Interviewer: What surface does the binder cover on this target, the YubB ferredoxin-like domain-containing protein from Megamonas?

Designer: It covers a patch of strands, the helix beside them and the surrounding loops, with both nonpolar and charged side chains on offer. Every structure and outcome here is computed, with effects judged from a modelled interface and nothing measured in a lab.

Interviewer: The target sequence, possibly one domain of the protein, is: MPNWCCGILKIRGIKQDVINFLTNGLIAVDYIGNDVKESRFYVDEYGDINYIPSKNLSHFWIEGTRRGFVYPDNYICNYYNEEKDEVIVCLDAKFAWTIYTEQLLKISKKYNIDLKIYAFERGMEFNLDIEVSKGKVIKSEVVKFDNYMWDCIDPLSGG

The starting minibinder, 83 residues long, is: SDPIEFMFELMLEFFKEAAENGEPPNVAIFKFEKAVRKAGIVDDLDEFYEMMETGDVPEEYQEAYEEFLDFLEENEDYKYFLQ

Predicted complex (target, then binder):
């Protein structure tokens, strides 16, 4: 069982670009990794972002990552900035062992979106602070602590 | 020369450095990816990671791969990294 890097994956971009990522770049899987074809993200008739639940659905694999997953049934939030025609989507996410910044950068370039995550890895007591935007790595840092339980703001989040 | 061979060298070097400094393996990975980008060989990175994950390593890289695995087995905090 891996140590999990856990955090909120923030996805930002032009509304259509974010929708393209959610619908094409997130693959519904069951708990052993088999495709769950009846589940997907979609845009309903009112323009709202939703996903189709299923009893077989465990989570969504972030295609292009080694073992990165999002869990919309744990947490999903949408925000639309009308002035910029920009959407921010926030999803509960888990990555096994580490987050590979270059994999996120490749996804960012493919879909023309920004990706950001601050992740907690309780097992080895470090956090990851990663942001990719406009084809560039903005931030890619390992955050270390003298005393994780005392100094980390949410020390039980990862594992 | 050979991007994959260079990646094996870089990864082992950064993992050894992180272990010497008492750092988690993630520090080595972040430095590795930065070096790979600076060297202009990012396009080969998916193939390298696939080799590391599956253990299906071409014969010409097998010695380097085995050296990395030996390093992981010798370092308690690191030995589960590829699992």
């Amino acid at each position: 069982m891996p140590n999990w890097c856990c955090g909120i994956l923030k996805i930002r971009g032009i509304k259509q670009d974010v929708i393209n990522f959610l619908t094409n770049g997130l693959i519904a899987v069951d708990y052993i990794g088999n495709d769950v074809k009846e589940s997907r993200f979609y845009v309903d008739e009112y323009g709202d972002i939703n996903y189709i639940p299923s009893k077989n659905l465990s989570h969504f694999w972030i295609e292009g990552t080694r073992r990165g997953f999002v869990y919309p049934d744990n947490y999903i939030c949408n925000y639309y900035n009308e002035e910029k025609d920009e959407v921010i989507v926030c999803l509960d996410a888990k990555f096994a062992w580490t987050i590979y910044t270059e994999q996120l950068l490749k996804i960012s370039k493919k879909y023309n979106i920004d990706l950001k995550i601050y992740a907690f890895e309780r097992g080895m007591e470090f956090n990851l602070d990663i942001e990719v935007s406009k084809g560039k790595v903005i931030k890619s840092e390992v955050v270390k602590f003298d005393n994780y339980m005392w100094d980390c703001i949410d020390p039980l989040s990862g594992g | 020369s050979d991007p994959i061979e260079f990646m094996f060298e870089l990864m082992l070097e950064f993992f050894k450095e992180a272990a010497e400094n008492g750092e988690p393996p993630n520090v080595a990975i972040f430095k590795f990816e930065k070096a790979v980008r600076k060297a202009g060989i990012v396009d080969d990175l998916d193939e390298f990671y696939e080799m590391m994950e599956t253990g299906d390593v071409p014969e010409e890289y097998q010695e380097a791969y085995e050296e990395f695995l030996d390093f992981l087995e010798e370092n308690e905090d690191y030995k589960y990294f590829l699992q």

How do they meet?

Designer: The binder's second helix runs across the patch, setting F30 against the strands and E33 and R37 by the target's helix. Its third helix also reaches that target helix, while its tail lies along the target's R66, R67 and W97.

Interviewer: The first round is P25V, at the start of the binder's second helix. What happens?

Designer: The substitution is predicted to diminish binding. P25 rests against the target's M124, and with valine there is no reliable placement of the binder. Proline suits the first turn of a helix, so its rigidity may help position this end.

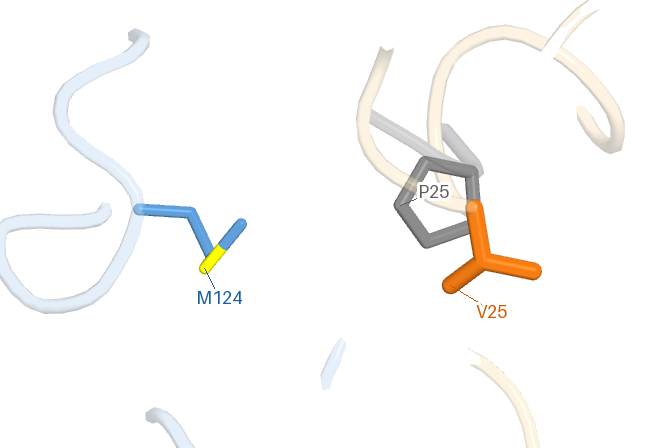
P25V is shown beside the target's M124, with the old side chain gray, the new one orange and target residues blue. These views use one predicted model apiece and draw its polar contacts as dashes; the discussion ignores those that don't recur across predictions.

Interviewer: What about R37H, further along that helix?

Designer: Histidine is also expected to diminish binding. R37 forms a salt bridge with the target's E102 and lies against V137, whereas the variant has no dependable pose. Histidine is shorter and mostly uncharged, so it probably cannot maintain that pairing.

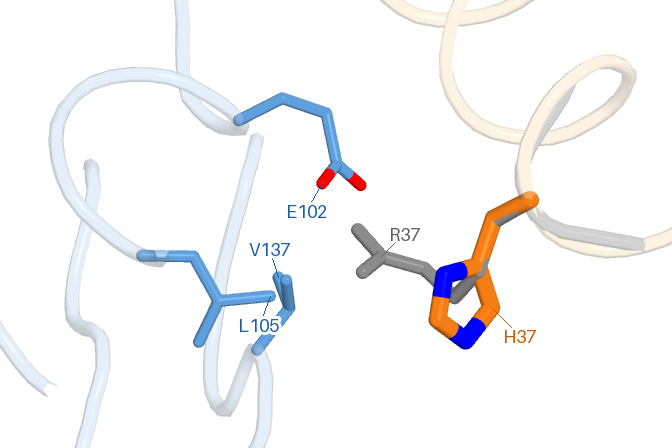
R37H is laid onto the earlier pose, near the target's E102, L105 and V137.

Interviewer: And V42S, in the binder's third helix?

Designer: This is predicted to boost binding greatly, and the variant becomes the parent sequence, the best so far, on which further substitutions are made. Valine and serine both only graze the target's E102, so the contacts don't explain the gain.

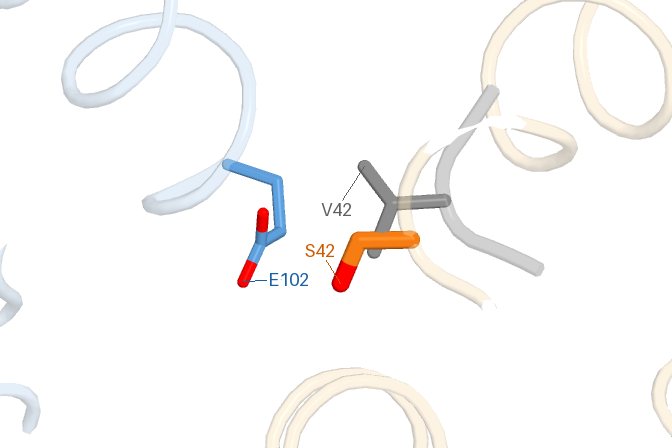
V42S is shown with the target's E102.

Interviewer: How does R37Y fare in that parent sequence?

Designer: Predicted binding is sharply diminished. The arginine still pairs with the target's E102 and touches V137, but tyrosine leaves the docking uncertain. As with histidine, a ring seems a poor replacement for a long, flexible, positively charged side chain.

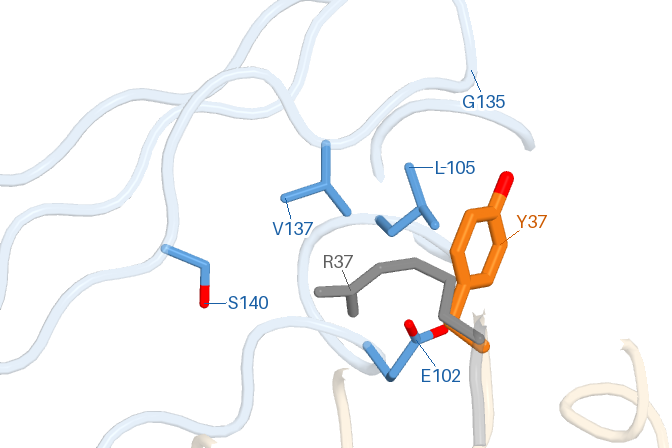
R37Y is overlaid on the earlier pose, with the target's E102, L105, V137 and S140.

Interviewer: What does Q83D do at the binder's C-terminus?

Designer: It leaves predicted binding essentially unchanged, so the parent sequence keeps Q83. Both residues hydrogen-bond to the target's R66 through their own backbone, which may be why the swap matters little. The binder's D46 also gains packing against the target's K106, without evident benefit.

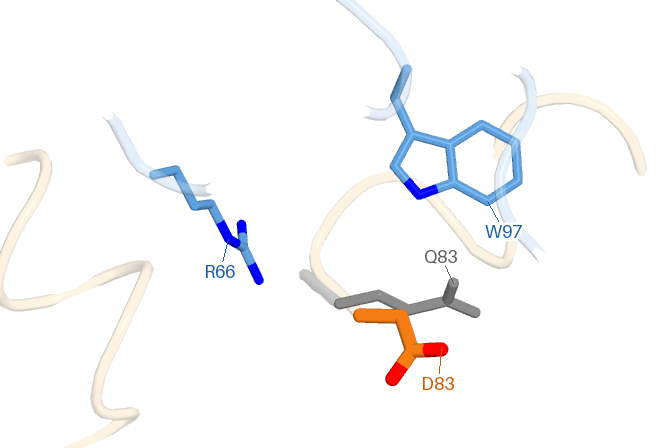
Q83D appears beside the target's R66 and W97.

Interviewer: What follows from F30M, in the middle of the second helix?

Designer: It is predicted to diminish binding severely. F30 nestles among the target's L128, I130, S140, E141 and V142, and no convincing complex emerges with methionine. Both are hydrophobic, so this strand surface likely needs the broad, rigid shape of the phenyl ring too.

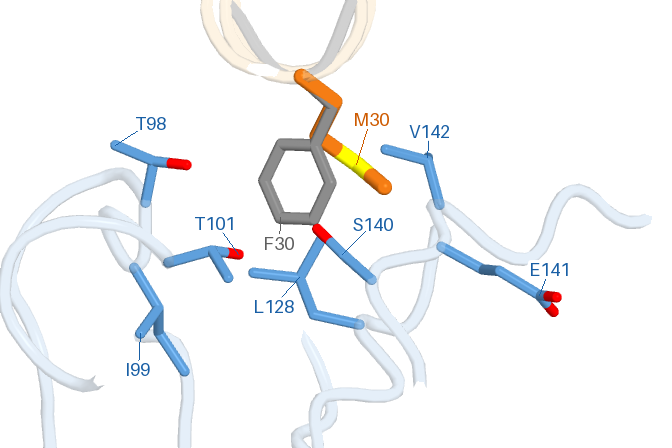
F30M is placed on the earlier pose, near target residues including L128, S140, E141 and V142.

Interviewer: And L45E, in the third helix?

Designer: The prediction is for greatly diminished binding. L45 leans on the target's E102, while the glutamate variant has no trustworthy pose. Putting a negative charge against another plausibly causes repulsion, and it gives up leucine's nonpolar packing.

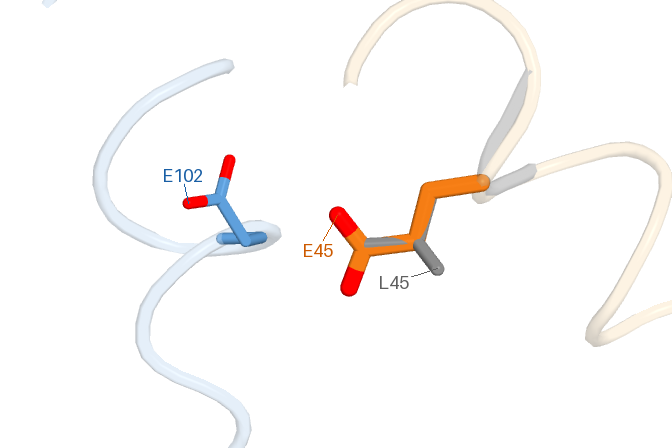
L45E is superimposed on the earlier pose beside the target's E102.

Interviewer: What is the effect of E33K, in the second helix?

Designer: Lysine is predicted to diminish binding by a wide margin, and the binder's placement becomes unclear. E33 sits close to the target's like-charged E102, which might make a charge reversal look attractive. But it also hydrogen-bonds to the backbone of T101 and E102. Exposed backbone NH groups at the start of a helix welcome a carboxylate, and lysine cannot accept their hydrogen bonds.

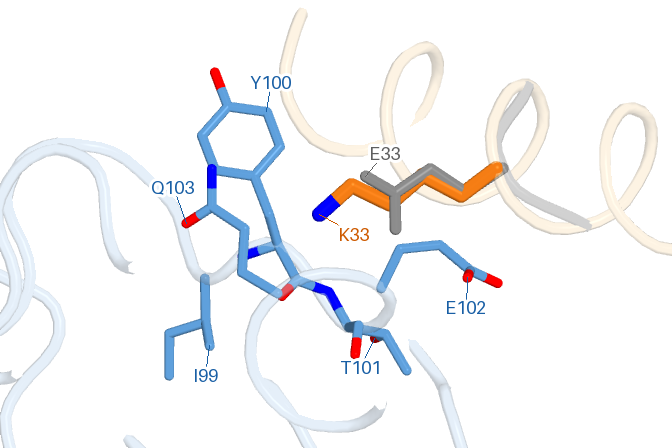
E33K is laid onto the earlier pose, by the target's Y100, T101 and E102.

Interviewer: Back at the tail, what comes of Q83W?

Designer: Expected binding is strongly diminished. Q83 has its backbone bond to the target's R66, but with tryptophan the complex cannot be placed with any certainty. Since aspartate is tolerated, the trouble may be a bulky, nonpolar ring disturbing how the tail lies.

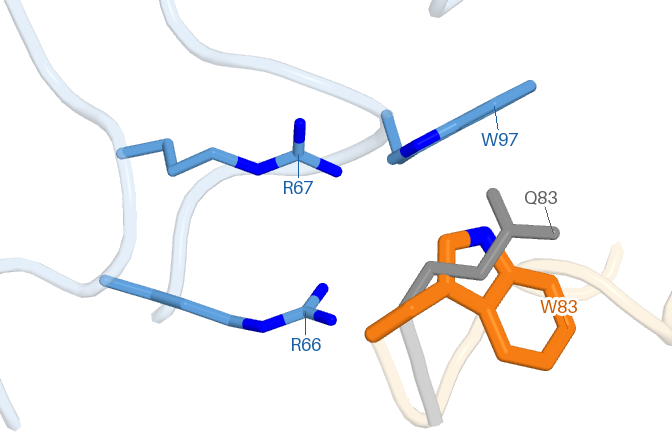
Q83W is drawn with the target's R66, R67 and W97.

Interviewer: How about E33R?

Designer: Arginine, too, is predicted to diminish binding heavily. The glutamate's bonds to the backbone of the target's T101 and E102 give way to an unresolved docking. Like lysine, arginine donates hydrogen bonds where an acceptor appears to be needed.

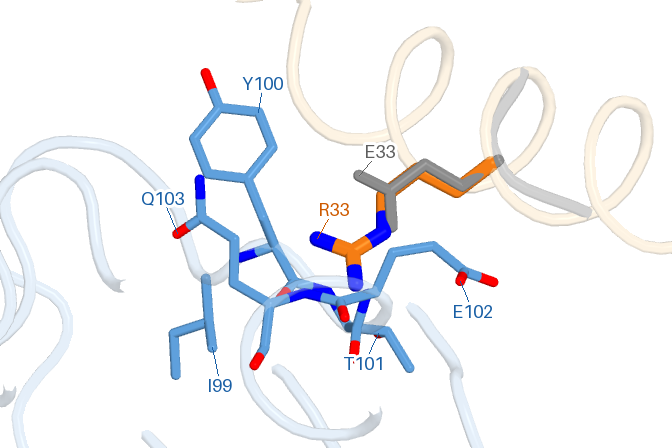
E33R is overlaid on the earlier pose, alongside the target's Y100, T101 and E102.

Interviewer: What happens with L82P, in the tail?

Designer: Binding is predicted to diminish drastically, with no reliable pose for the variant. L82 only brushes the target's R66, so lost contact explains little. Proline restricts the backbone and removes an NH group, which could distort a tail that binds through its main chain.

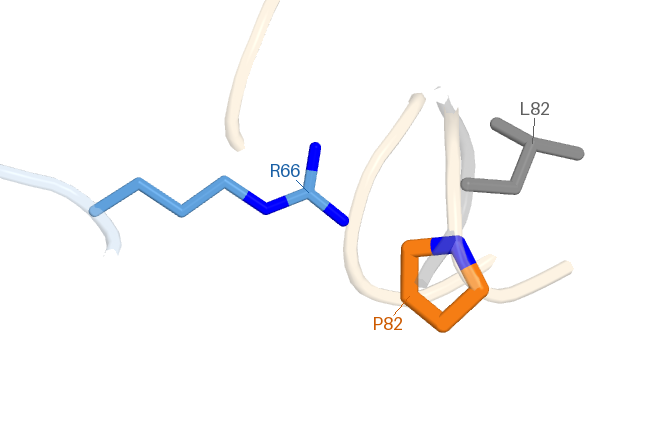
L82P is set on the earlier pose next to the target's R66.

Interviewer: And E33G?

Designer: Glycine brings a steep drop in predicted binding. It removes the side chain that bonds to the target's T101 and E102, and the docking again becomes doubtful. Relieving the like-charge contact is evidently not enough. Glycine may also loosen the helix, but what all three substitutions here share is the loss of the carboxylate.

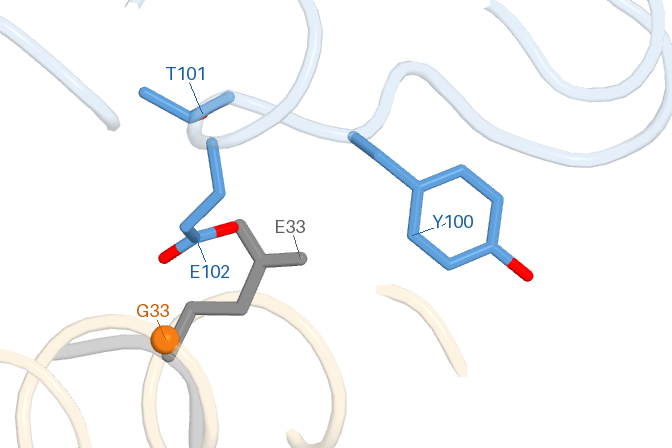
E33G is shown with the target's Y100, T101 and E102.

Interviewer: What does Y49E do, in the third helix?

Designer: It is expected to diminish binding a great deal. Y49 packs against the target's Y100, and the variant finds no secure position. A smaller, charged side chain presumably cannot cover that aromatic surface as tyrosine does.

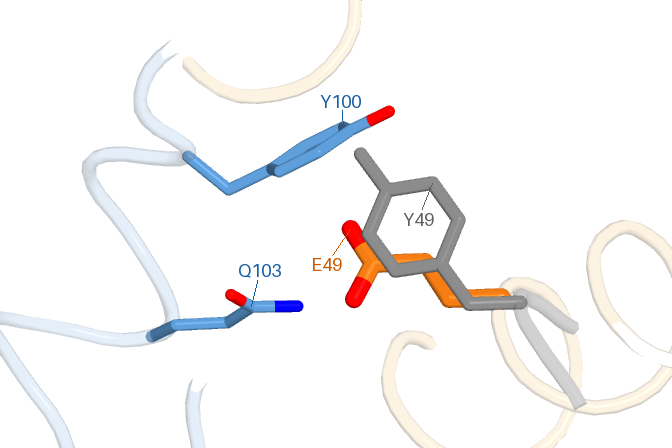
Y49E is superimposed on the earlier pose, near the target's Y100 and Q103.

Interviewer: How does N26A turn out, early in the second helix?

Designer: Alanine is predicted to boost binding greatly, and joins S42 in the new parent sequence. N26 hydrogen-bonds to the target's T98 and the backbone of W97, and touches F126. A26 gives up those bonds and packs against T98 and F126. Elsewhere, the binder's I29 gains packing on T98, D46 on K106 and F81 on W97. A small, helix-favoring residue may let the surfaces settle together better, outweighing the lost bonds.

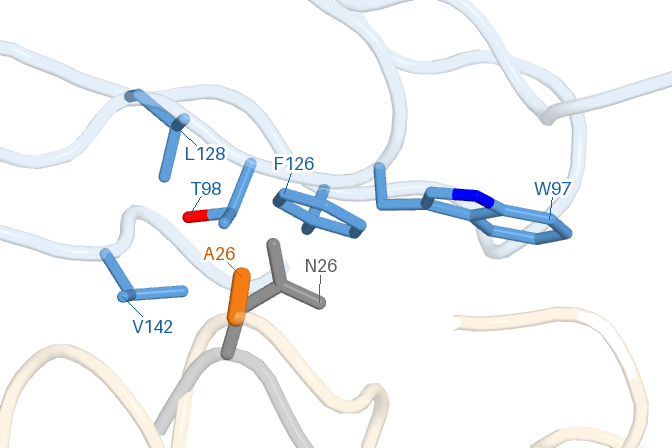
N26A is shown among the target's W97, T98, F126, L128 and V142.

Interviewer: And F30Y, in that parent sequence?

Designer: The added hydroxyl is predicted to diminish binding substantially, so F30 stays. Y30 still touches the target's S140 and V142 but loses L128, I130 and E141, and the binder's A26 loses contact with T98. The site probably lacks room or a partner for the hydroxyl. Together with methionine, this suggests a close fit to phenylalanine.

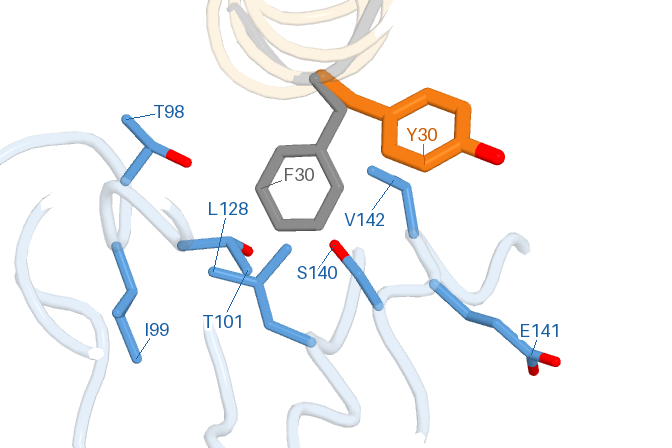
F30Y is drawn with target residues including T98, L128, S140, E141 and V142.

Interviewer: Which design is best overall?

Designer: The one carrying V42S and N26A, which has a confidently modelled interface and is predicted to bind far better than the start.

Its sequence is: SDPIEFMFELMLEFFKEAAENGEPPAVAIFKFEKAVRKAGISDDLDEFYEMMETGDVPEEYQEAYEEFLDFLEENEDYKYFLQ

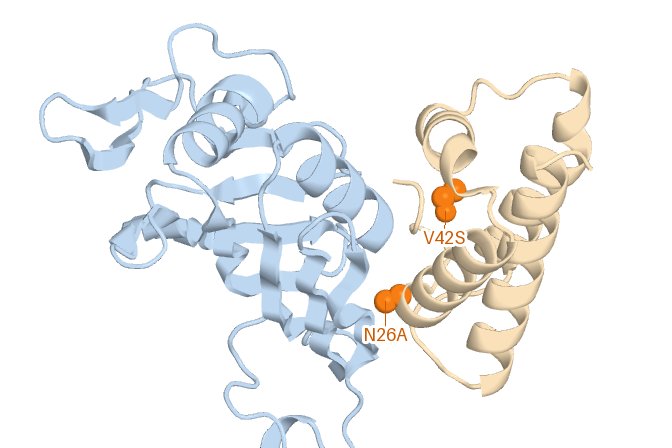
The final complex shows the target in pale blue and the binder in pale orange, with the changed side chains, A26 and S42, as orange spheres.

Interviewer: What does this target want from a binder?

Designer: The predictions favor a second helix with phenylalanine at 30 against the target's strands, glutamate at 33 to accept backbone hydrogen bonds from T101 and E102, and arginine at 37 to pair with E102. They favor proline at 25 by M124 and a small alanine at 26 by T98 and F126. In the third helix, they favor leucine at 45 against E102, tyrosine at 49 against Y100, and serine over valine at 42, for unclear reasons.

They weigh against reshaping the side chain at 30, removing the carboxylate at 33, and placing histidine or tyrosine at 37 or glutamate at 45 or 49. The tail, which holds the target's loops largely through its backbone, appears to accept glutamine or aspartate at 83, but is best kept free of tryptophan there and proline at 82.